Mutating a minibinder against PqqD

The surface this binder covers on PqqD, the pyrroloquinoline quinone biosynthesis peptide chaperone from Gammaproteobacteria, has three parts: a largely hydrophobic patch between helices, an exposed strand edge, and a neighbouring strand face bearing positive charges. The minibinder has 83 residues. Every structure here, and every gain, loss or lack of change in binding, is computed rather than measured.

Target sequence: MNVELISSSAVPKFERGVRLKHDRVRERHVVLGPEMLIELNQTGTAIMSEIDGQSNLSEIVHRLAERFEVNPQDINQDVSEFCTTMVMRRVLHT

Starting binder: PLEDMSPAEVLRAFRDGNINREVRLPGIIAAFENGLAEPALDVVEFILSAIEEDDPADFTPGMQRFYRQLRALRRAARRELGQ

This is the structural model for those sequences.
């Protein structure tokens, strides 16, 4: 997908009826929406867990970087690409 | 878990790990119709359980429709499997 990335100042929010759920049997998180489920891997889970509807993308990246002891600039593009994909899939909106 | 990985392993996980599989009702139905009733039922049971954690009064119309369709599919799958 060759879509321009969302701005670092954008504030991602879950679309109506979309929420993060834990599948305890399979030991993973999923995004559940009105007509679909998205299975999350570990990084997807980490990113989605930081989406509170109040934090912009830059703040989310910095919290992830602090949590995992990496430089924010080293994950910034991957986090931005993930969130942009979720916006295109109508999981998130900005 | 990411918390147990070295920073280098974490960076690779972020770079490699942004592909996430999507599951939709037509795909579940296709699995059931192609003789994969047990795996299809497993997915349906999970989604229904997850939806039922929410208050039904908070369902959007789309979620109510999805819920009804999944319950119908669960009934059909259980009947096929003798459950």
């Amino acid at each position: 997908m060759n879509v321009e990335l969302i701005s670092s100042s954008a504030v991602p929010k879950f679309e109506r009826g979309v929420r993060l759920k834990h599948d305890r049997v399979r030991e993973r998180h999923v995004v559940l929406g009105p007509e679909m489920l998205i299975e999350l891997n570990q990084t997807g889970t980490a990113i989605m867990s930081e989406i509170d509807g109040q934090s912009n993308l830059s703040e989310i990246v910095h919290r992830l970087a602090e949590r995992f002891e990496v430089n924010p600039q080293d994950i910034n593009q991957d986090v931005s690409e993930f969130c942009t994909t979720m916006v295109m899939r109508r999981v998130l909106h900005t | 878990p990411l918390e147990d990985m070295s920073p280098a392993e974490v960076l690779r996980a972020f770079r490699d790990g942004n592909i996430n599989r999507e599951v939709r009702l037509p795909g579940i139905i296709a699995a059931f119709e192609n003789g994969l009733a047990e795996p299809a039922l497993d997915v349906v049971e999970f989604i229904l359980s997850a939806i039922e954690e929410d208050d039904p009064a908070d369902f959007t119309p789309g979620m109510q429709r999805f819920y009804r369709q999944l319950r119908a599919l669960r009934r059909a799958a259980r009947r096929e499997l003798g459950q």

Each trial mutates the running best, initially the starting binder, and is compared with it. Mutations carry forward only when they improve the prediction.

Q: Trial 1 changes M to E at position 5, in a loop, and I to L at position 51, in helix 3. M5 grazes target Q42, and I51 grazes target R19 and L32. What happens?

A: Predicted affinity is lower, and the variant cannot be placed reliably on the target. Such faint original contacts do not explain the loss, and neither mutation can be singled out.

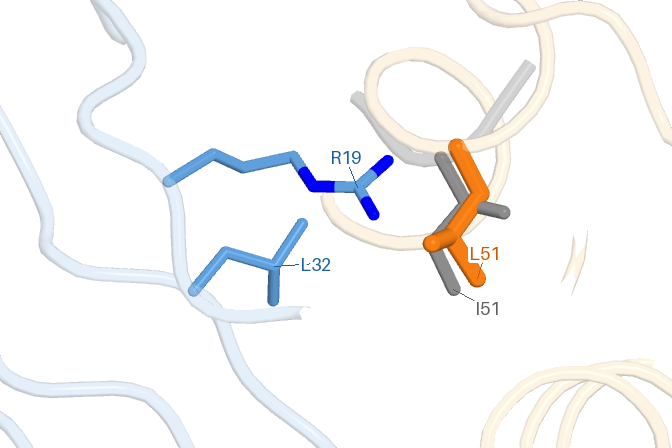
I to L at position 51, with the old side chain gray, the new one orange, and target R19 and L32 blue. In every panel, a dashed line is a polar contact in that particular model; the text counts only contacts that most of the models share.

Q: Binder R24, in the strand, rests against target M36. What comes of R to V at position 24 in trial 2?

A: Predicted binding is much weaker, with no dependable bound structure. Valine generally suits strands, but it may be too short to reach the methionine as arginine's long hydrocarbon stem does.

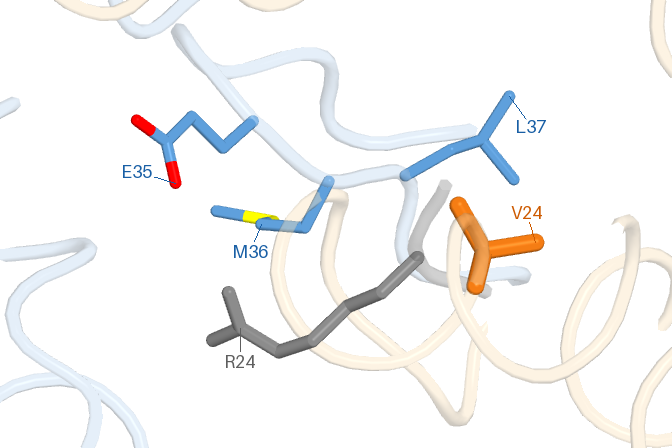
R to V at position 24, overlaid on the earlier pose beside target E35, M36 and L37.

Q: Trial 3 pairs F to V at position 14 with M to F at position 63. F14, in helix 1, sits among target T43, I47, F68, I75 and V79, while M63, in helix 4, skims target G17, R19 and P34. How does the pair fare?

A: It is expected to reduce affinity sharply, and the binding geometry is uncertain. Valine probably underfills the hydrophobic patch, though the bulkier residue at position 63 could also contribute.

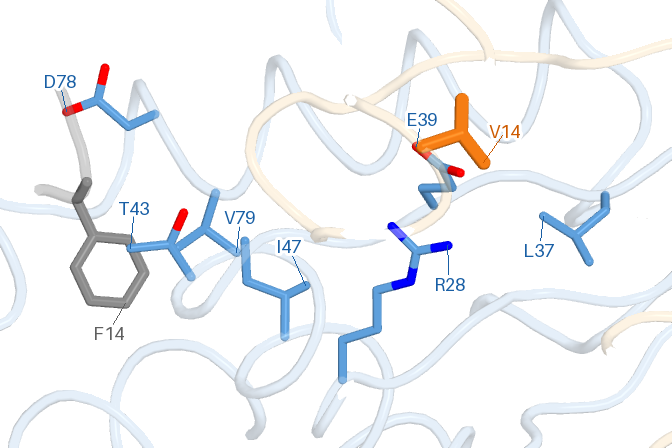
F to V at position 14, overlaid on the earlier pose, with target residues including T43, I47 and V79.

Q: Binder N18 lies in a loop, just brushing target N41, D78 and F82. What does N to E at position 18 do in trial 4?

A: Predicted binding is essentially unchanged. The backbone of E18 hydrogen-bonds to target N41, while binder G17 loses its backbone bond to that residue, so the effects may cancel.

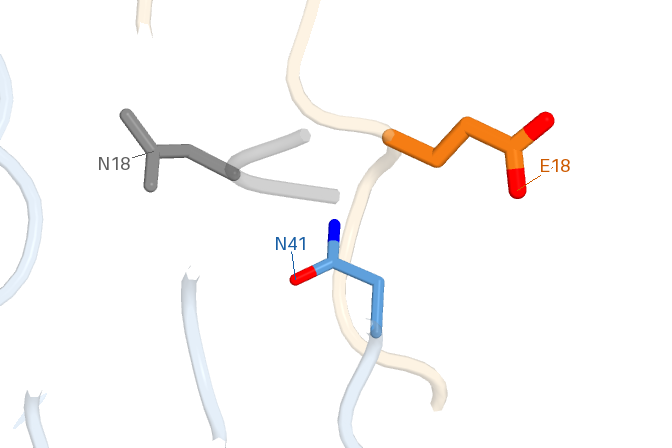
N to E at position 18 near target N41, with the old binder overlaid on the new pose.

Q: Trial 5 makes L to R at position 11 and N to W at position 20. L11, in helix 1, leans on target V70 and D74. N20, in the strand, touches target L40 and hydrogen-bonds with target N41 and R89. What follows?

A: Predicted affinity is far lower, and no trustworthy complex emerges. Tryptophan may be too large for the polar setting of N20, but the two mutations are not tested separately.

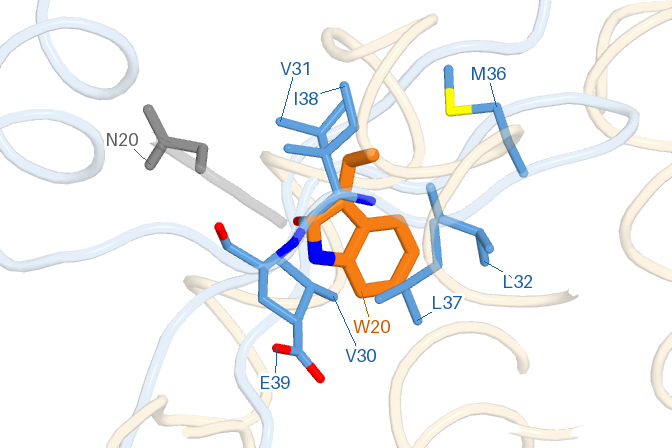
N to W at position 20, overlaid on the earlier pose, with target residues including L37, I38 and E39.

Q: In helix 1, A13 lightly contacts target T43 and F14 fills the hydrophobic patch. How does trial 6 turn out, with A to P at position 13 and F to L at position 14?

A: The pair is predicted to weaken binding, leaving the binder's placement unclear. Proline may distort the helix, and leucine, like valine, may fill the patch less well than an aromatic ring.

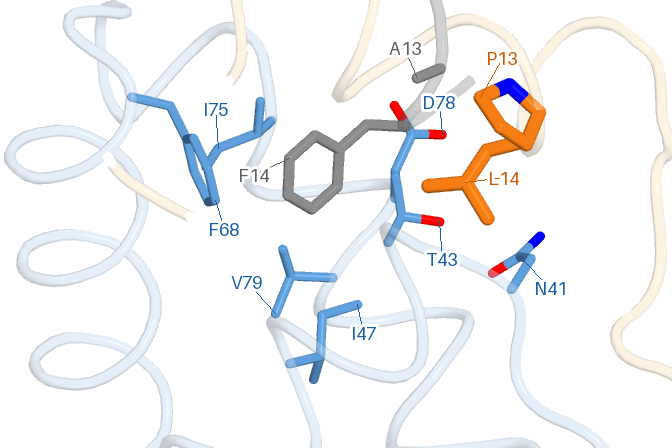
F to L at position 14 and A to P at position 13, overlaid on the earlier pose near target T43, I47, F68, I75 and V79.

Q: Binder R21, in the strand, meets target E39 through backbone pairing, side-chain packing and a salt bridge. What is the effect of R to L at position 21 in trial 7?

A: Predicted binding is greatly reduced, and the new contacts cannot be read with confidence. Leucine can still offer backbone hydrogen bonds, so the missing positive charge is the likelier cause.

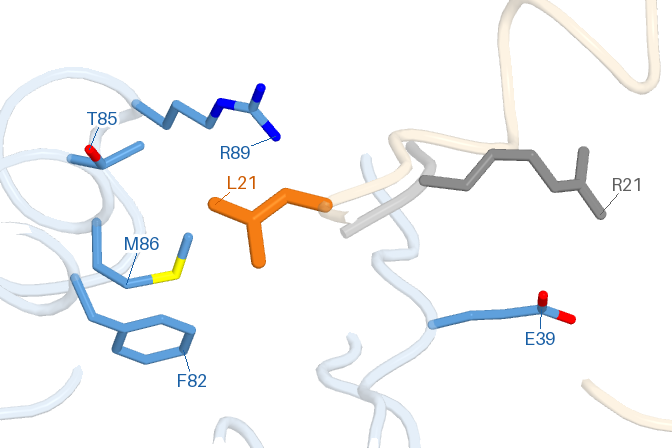
R to L at position 21, with target E39, F82, T85, M86 and R89.

Q: Trial 8 changes A to G at position 13, where the helix 1 alanine only grazes target T43. Does the prediction move?

A: Predicted affinity stays about level. The backbone of G13 hydrogen-bonds to target T43, binder N18 gains bonds to target N41 and T43, and binder F14 reaches target L64. Binder L2, E3 and N20 give up contacts, which may offset those gains.

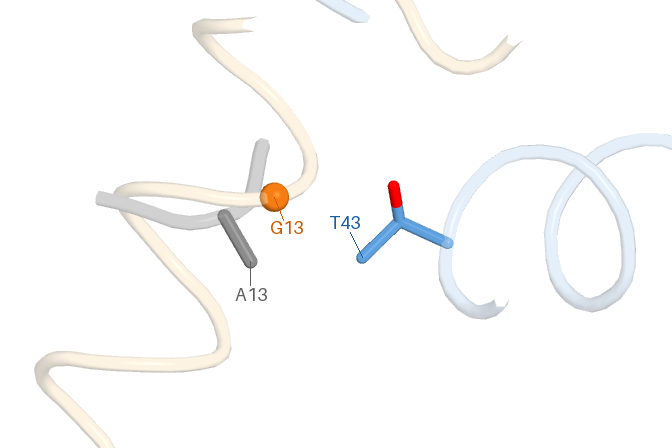
A to G at position 13 beside target T43.

Q: From a loop, binder D54 forms salt bridges with target R19 and K21. What does trial 9 bring, with D to E at position 54?

A: Predicted binding is about the same. E54 keeps the salt bridges and also lies against target R19, suggesting that these flexible partners accept an acid of either length.

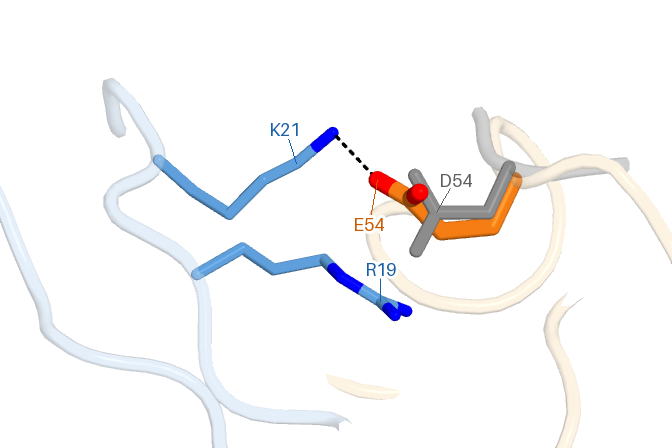
D to E at position 54, with target R19 and K21.

Q: Trial 10 combines L to T at position 2 with E to M at position 22. Loop residue L2 nestles against target Q42, T43 and F68, its backbone bonding to Q42, and strand residue E22 touches target I38. What is the result?

A: Predicted binding is weaker, without a reliable model of the complex. Threonine may cover target F68 less well than leucine, or the glutamate's charge may matter; the trial cannot distinguish these.

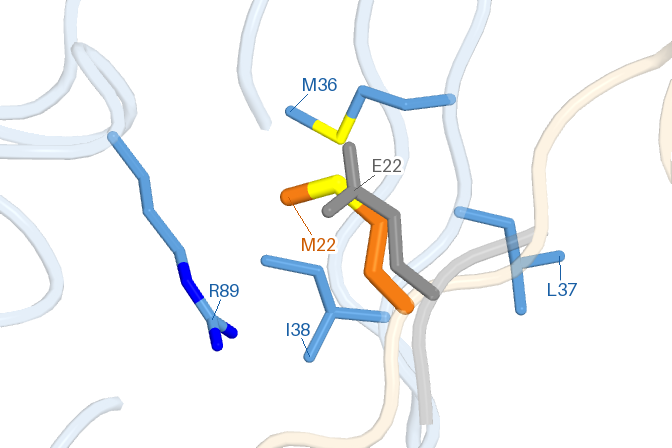
E to M at position 22, with target M36, L37, I38 and R89.

Q: Trial 11 makes A to P at position 13 and F to R at position 66. A13 skims target T43, and F66, in helix 4, lies against target P34 and E35. How does the design respond?

A: The mutations are expected to reduce affinity, and the bound arrangement is unresolved. A helix-distorting proline is a suspect shared with trial 6, but losing the aromatic ring against target P34 is also plausible.

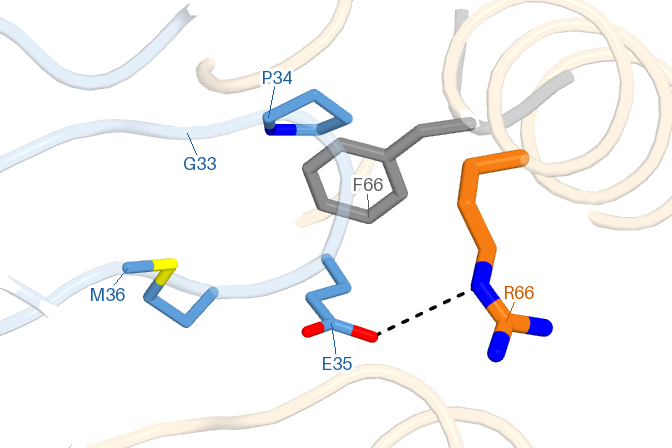
F to R at position 66, with target G33, P34, E35 and M36.

Q: Binder L11, in helix 1, contacts target V70 and D74. What comes of L to K at position 11 in trial 12?

A: Predicted affinity is much higher, and this becomes the running best. K11 leaves target V70 but stays against D74 and forms a salt bridge with it. Binder N18 gains hydrogen bonds to target N41 and T43, and binder I19 meets target I38, while binder N20, V23 and F46 shed contacts. A positive charge probably suits the aspartate better than leucine does. That points toward the tryptophan as the problem in trial 5, although arginine need not behave like lysine.

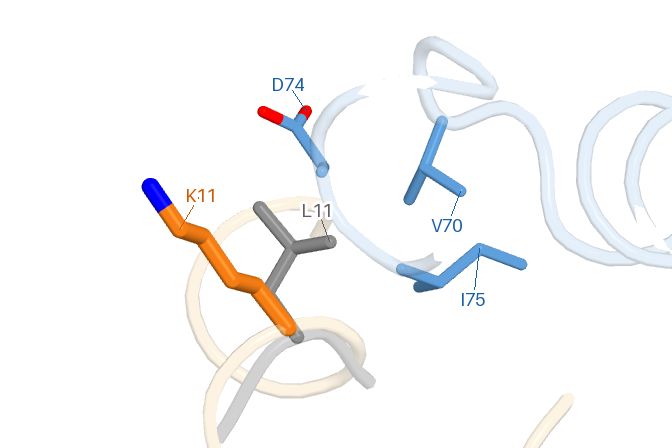
L to K at position 11, with target V70, D74 and I75.

Q: With K11 in place, trial 13 changes G to A at position 62, a helix 4 residue in marginal contact with target P34. What happens?

A: The mutation is predicted to weaken binding greatly, and no convincing placement is found. The slight contact does not explain so large an effect, though there may be no room for a methyl group.

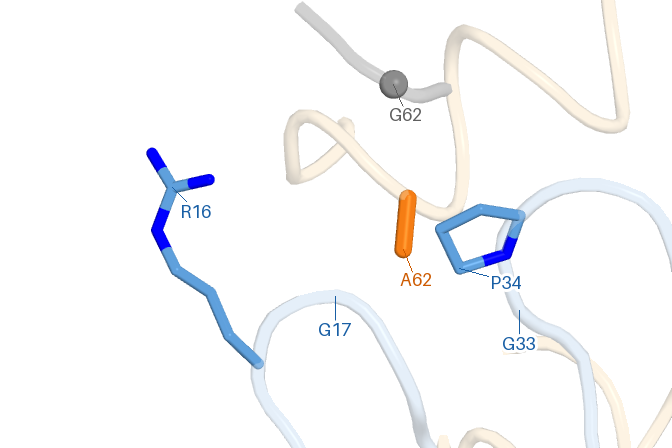
G to A at position 62, overlaid on the earlier pose near target R16, G17, G33 and P34.

Q: Binder loop residue N18 now pairs backbones with target N41, hydrogen-bonds to T43 and touches F82. How does N to E at position 18 fare in trial 14?

A: Predicted binding is reduced. E18 keeps the backbone pairing and contacts target T43, G44, I47 and F82, but the hydrogen bond to T43 is gone. That bond is not there to lose in trial 4, which may be why the same mutation is neutral there.

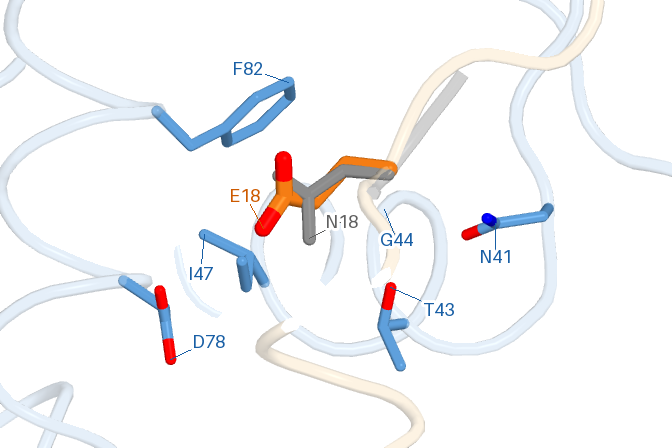
N to E at position 18, with target N41, T43, G44, I47, D78 and F82.

Q: Binder E53, in helix 3, makes a salt bridge with target K21. What does E to T at position 53 do in trial 15?

A: Predicted affinity is far lower, and the modelled interface is too uncertain to interpret. Short, neutral threonine cannot replace the salt bridge and is less comfortable in a helix; either could matter.

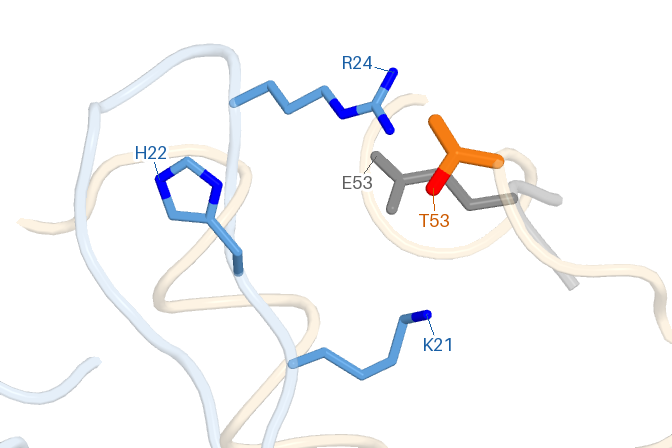
E to T at position 53, overlaid on the earlier pose near target K21, H22 and R24.

Q: In the running best, F46 of helix 3 rests on target R26 and L37. What follows from F to Q at position 46 in trial 16?

A: Predicted binding is roughly unchanged, so F46 stays. Q46 retains those contacts and hydrogen-bonds to target D23, while binder R21 and A50 gain packing against target E39 and K21, respectively. This partly polar site apparently does not require a ring.

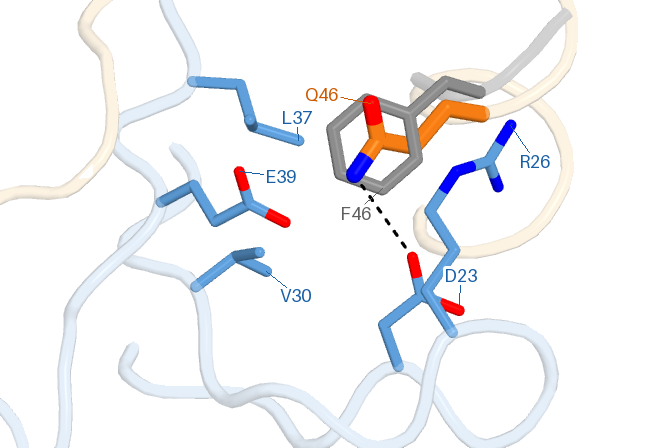
F to Q at position 46, with target D23, R26, V30, L37 and E39.

Q: Trial 17 joins V to I at position 23 with A to V at position 50. V23, in the strand, pairs backbones with target L37, and A50, in helix 3, scarcely reaches target K21 and L32. How does the pair do?

A: Predicted binding is stronger, and both mutations enter the running best. I23 keeps the backbone pairing, and V50 settles against target K21, D23 and L37. Binder S49 gains a hydrogen bond to target R26, while binder K11 loses its salt bridge to target D74. Valine plausibly fills a gap left by alanine, but neither mutation can take sole credit.

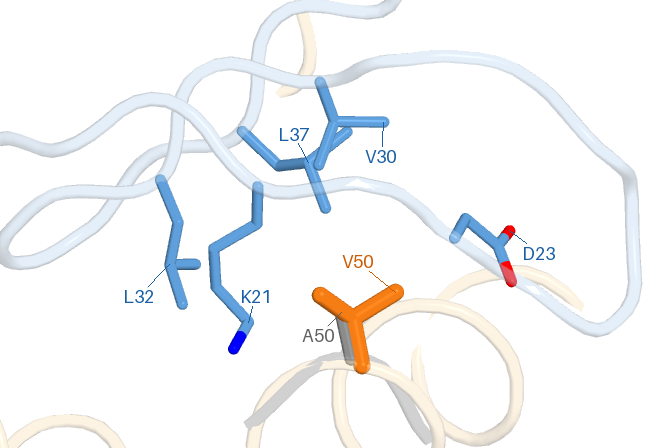
A to V at position 50, with target K21, D23, V30, L32 and L37.

The best design overall comes from trial 17 and carries L to K at position 11, V to I at position 23 and A to V at position 50. Its interface is confidently modelled, and its predicted affinity is much higher than the starting binder's.

Final binder: PLEDMSPAEVKRAFRDGNINREIRLPGIIAAFENGLAEPALDVVEFILSVIEEDDPADFTPGMQRFYRQLRALRRAARRELGQ

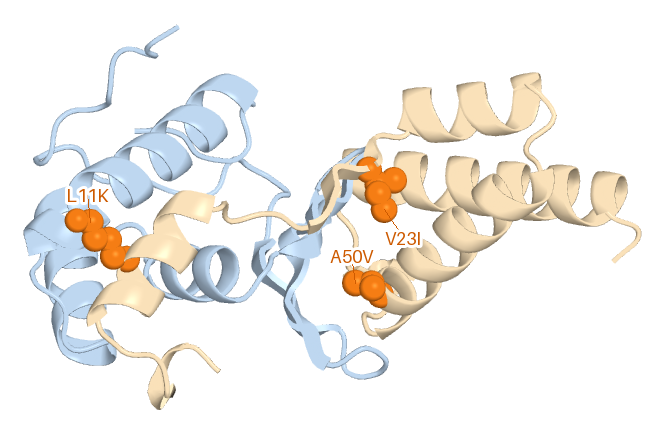
The whole final complex, with the target pale blue, the binder pale orange, and side chains that differ from the start as orange spheres.

On the target's helices, the predictions favor lysine at binder position 11 near target D74, although the salt bridge itself does not persist in every model. They also appear to favor phenylalanine at position 14 in the hydrophobic patch, with the caveat that smaller residues are tried only alongside other mutations. Once K11 is present, asparagine at position 18, bonding to target T43, is preferred over glutamate.

Along the strand edge, they favor backbone pairing with target L37 and E39, supported by long side chains: binder R21 against target E39 and binder R24 against target M36. On the neighbouring face, they favor acids at binder positions 53 and 54 opposite target K21 and R19, and the modestly larger hydrophobic pair of binder I23 and V50. Position 54 accepts either acid, and position 46 takes phenylalanine or glutamine.

The predictions argue most clearly against replacing binder R21 or R24 with shorter hydrophobic residues, swapping E53 for threonine, or enlarging G62. Proline at position 13, tryptophan at position 20 and arginine at position 66 also look worth avoiding, though that evidence comes only from paired mutations.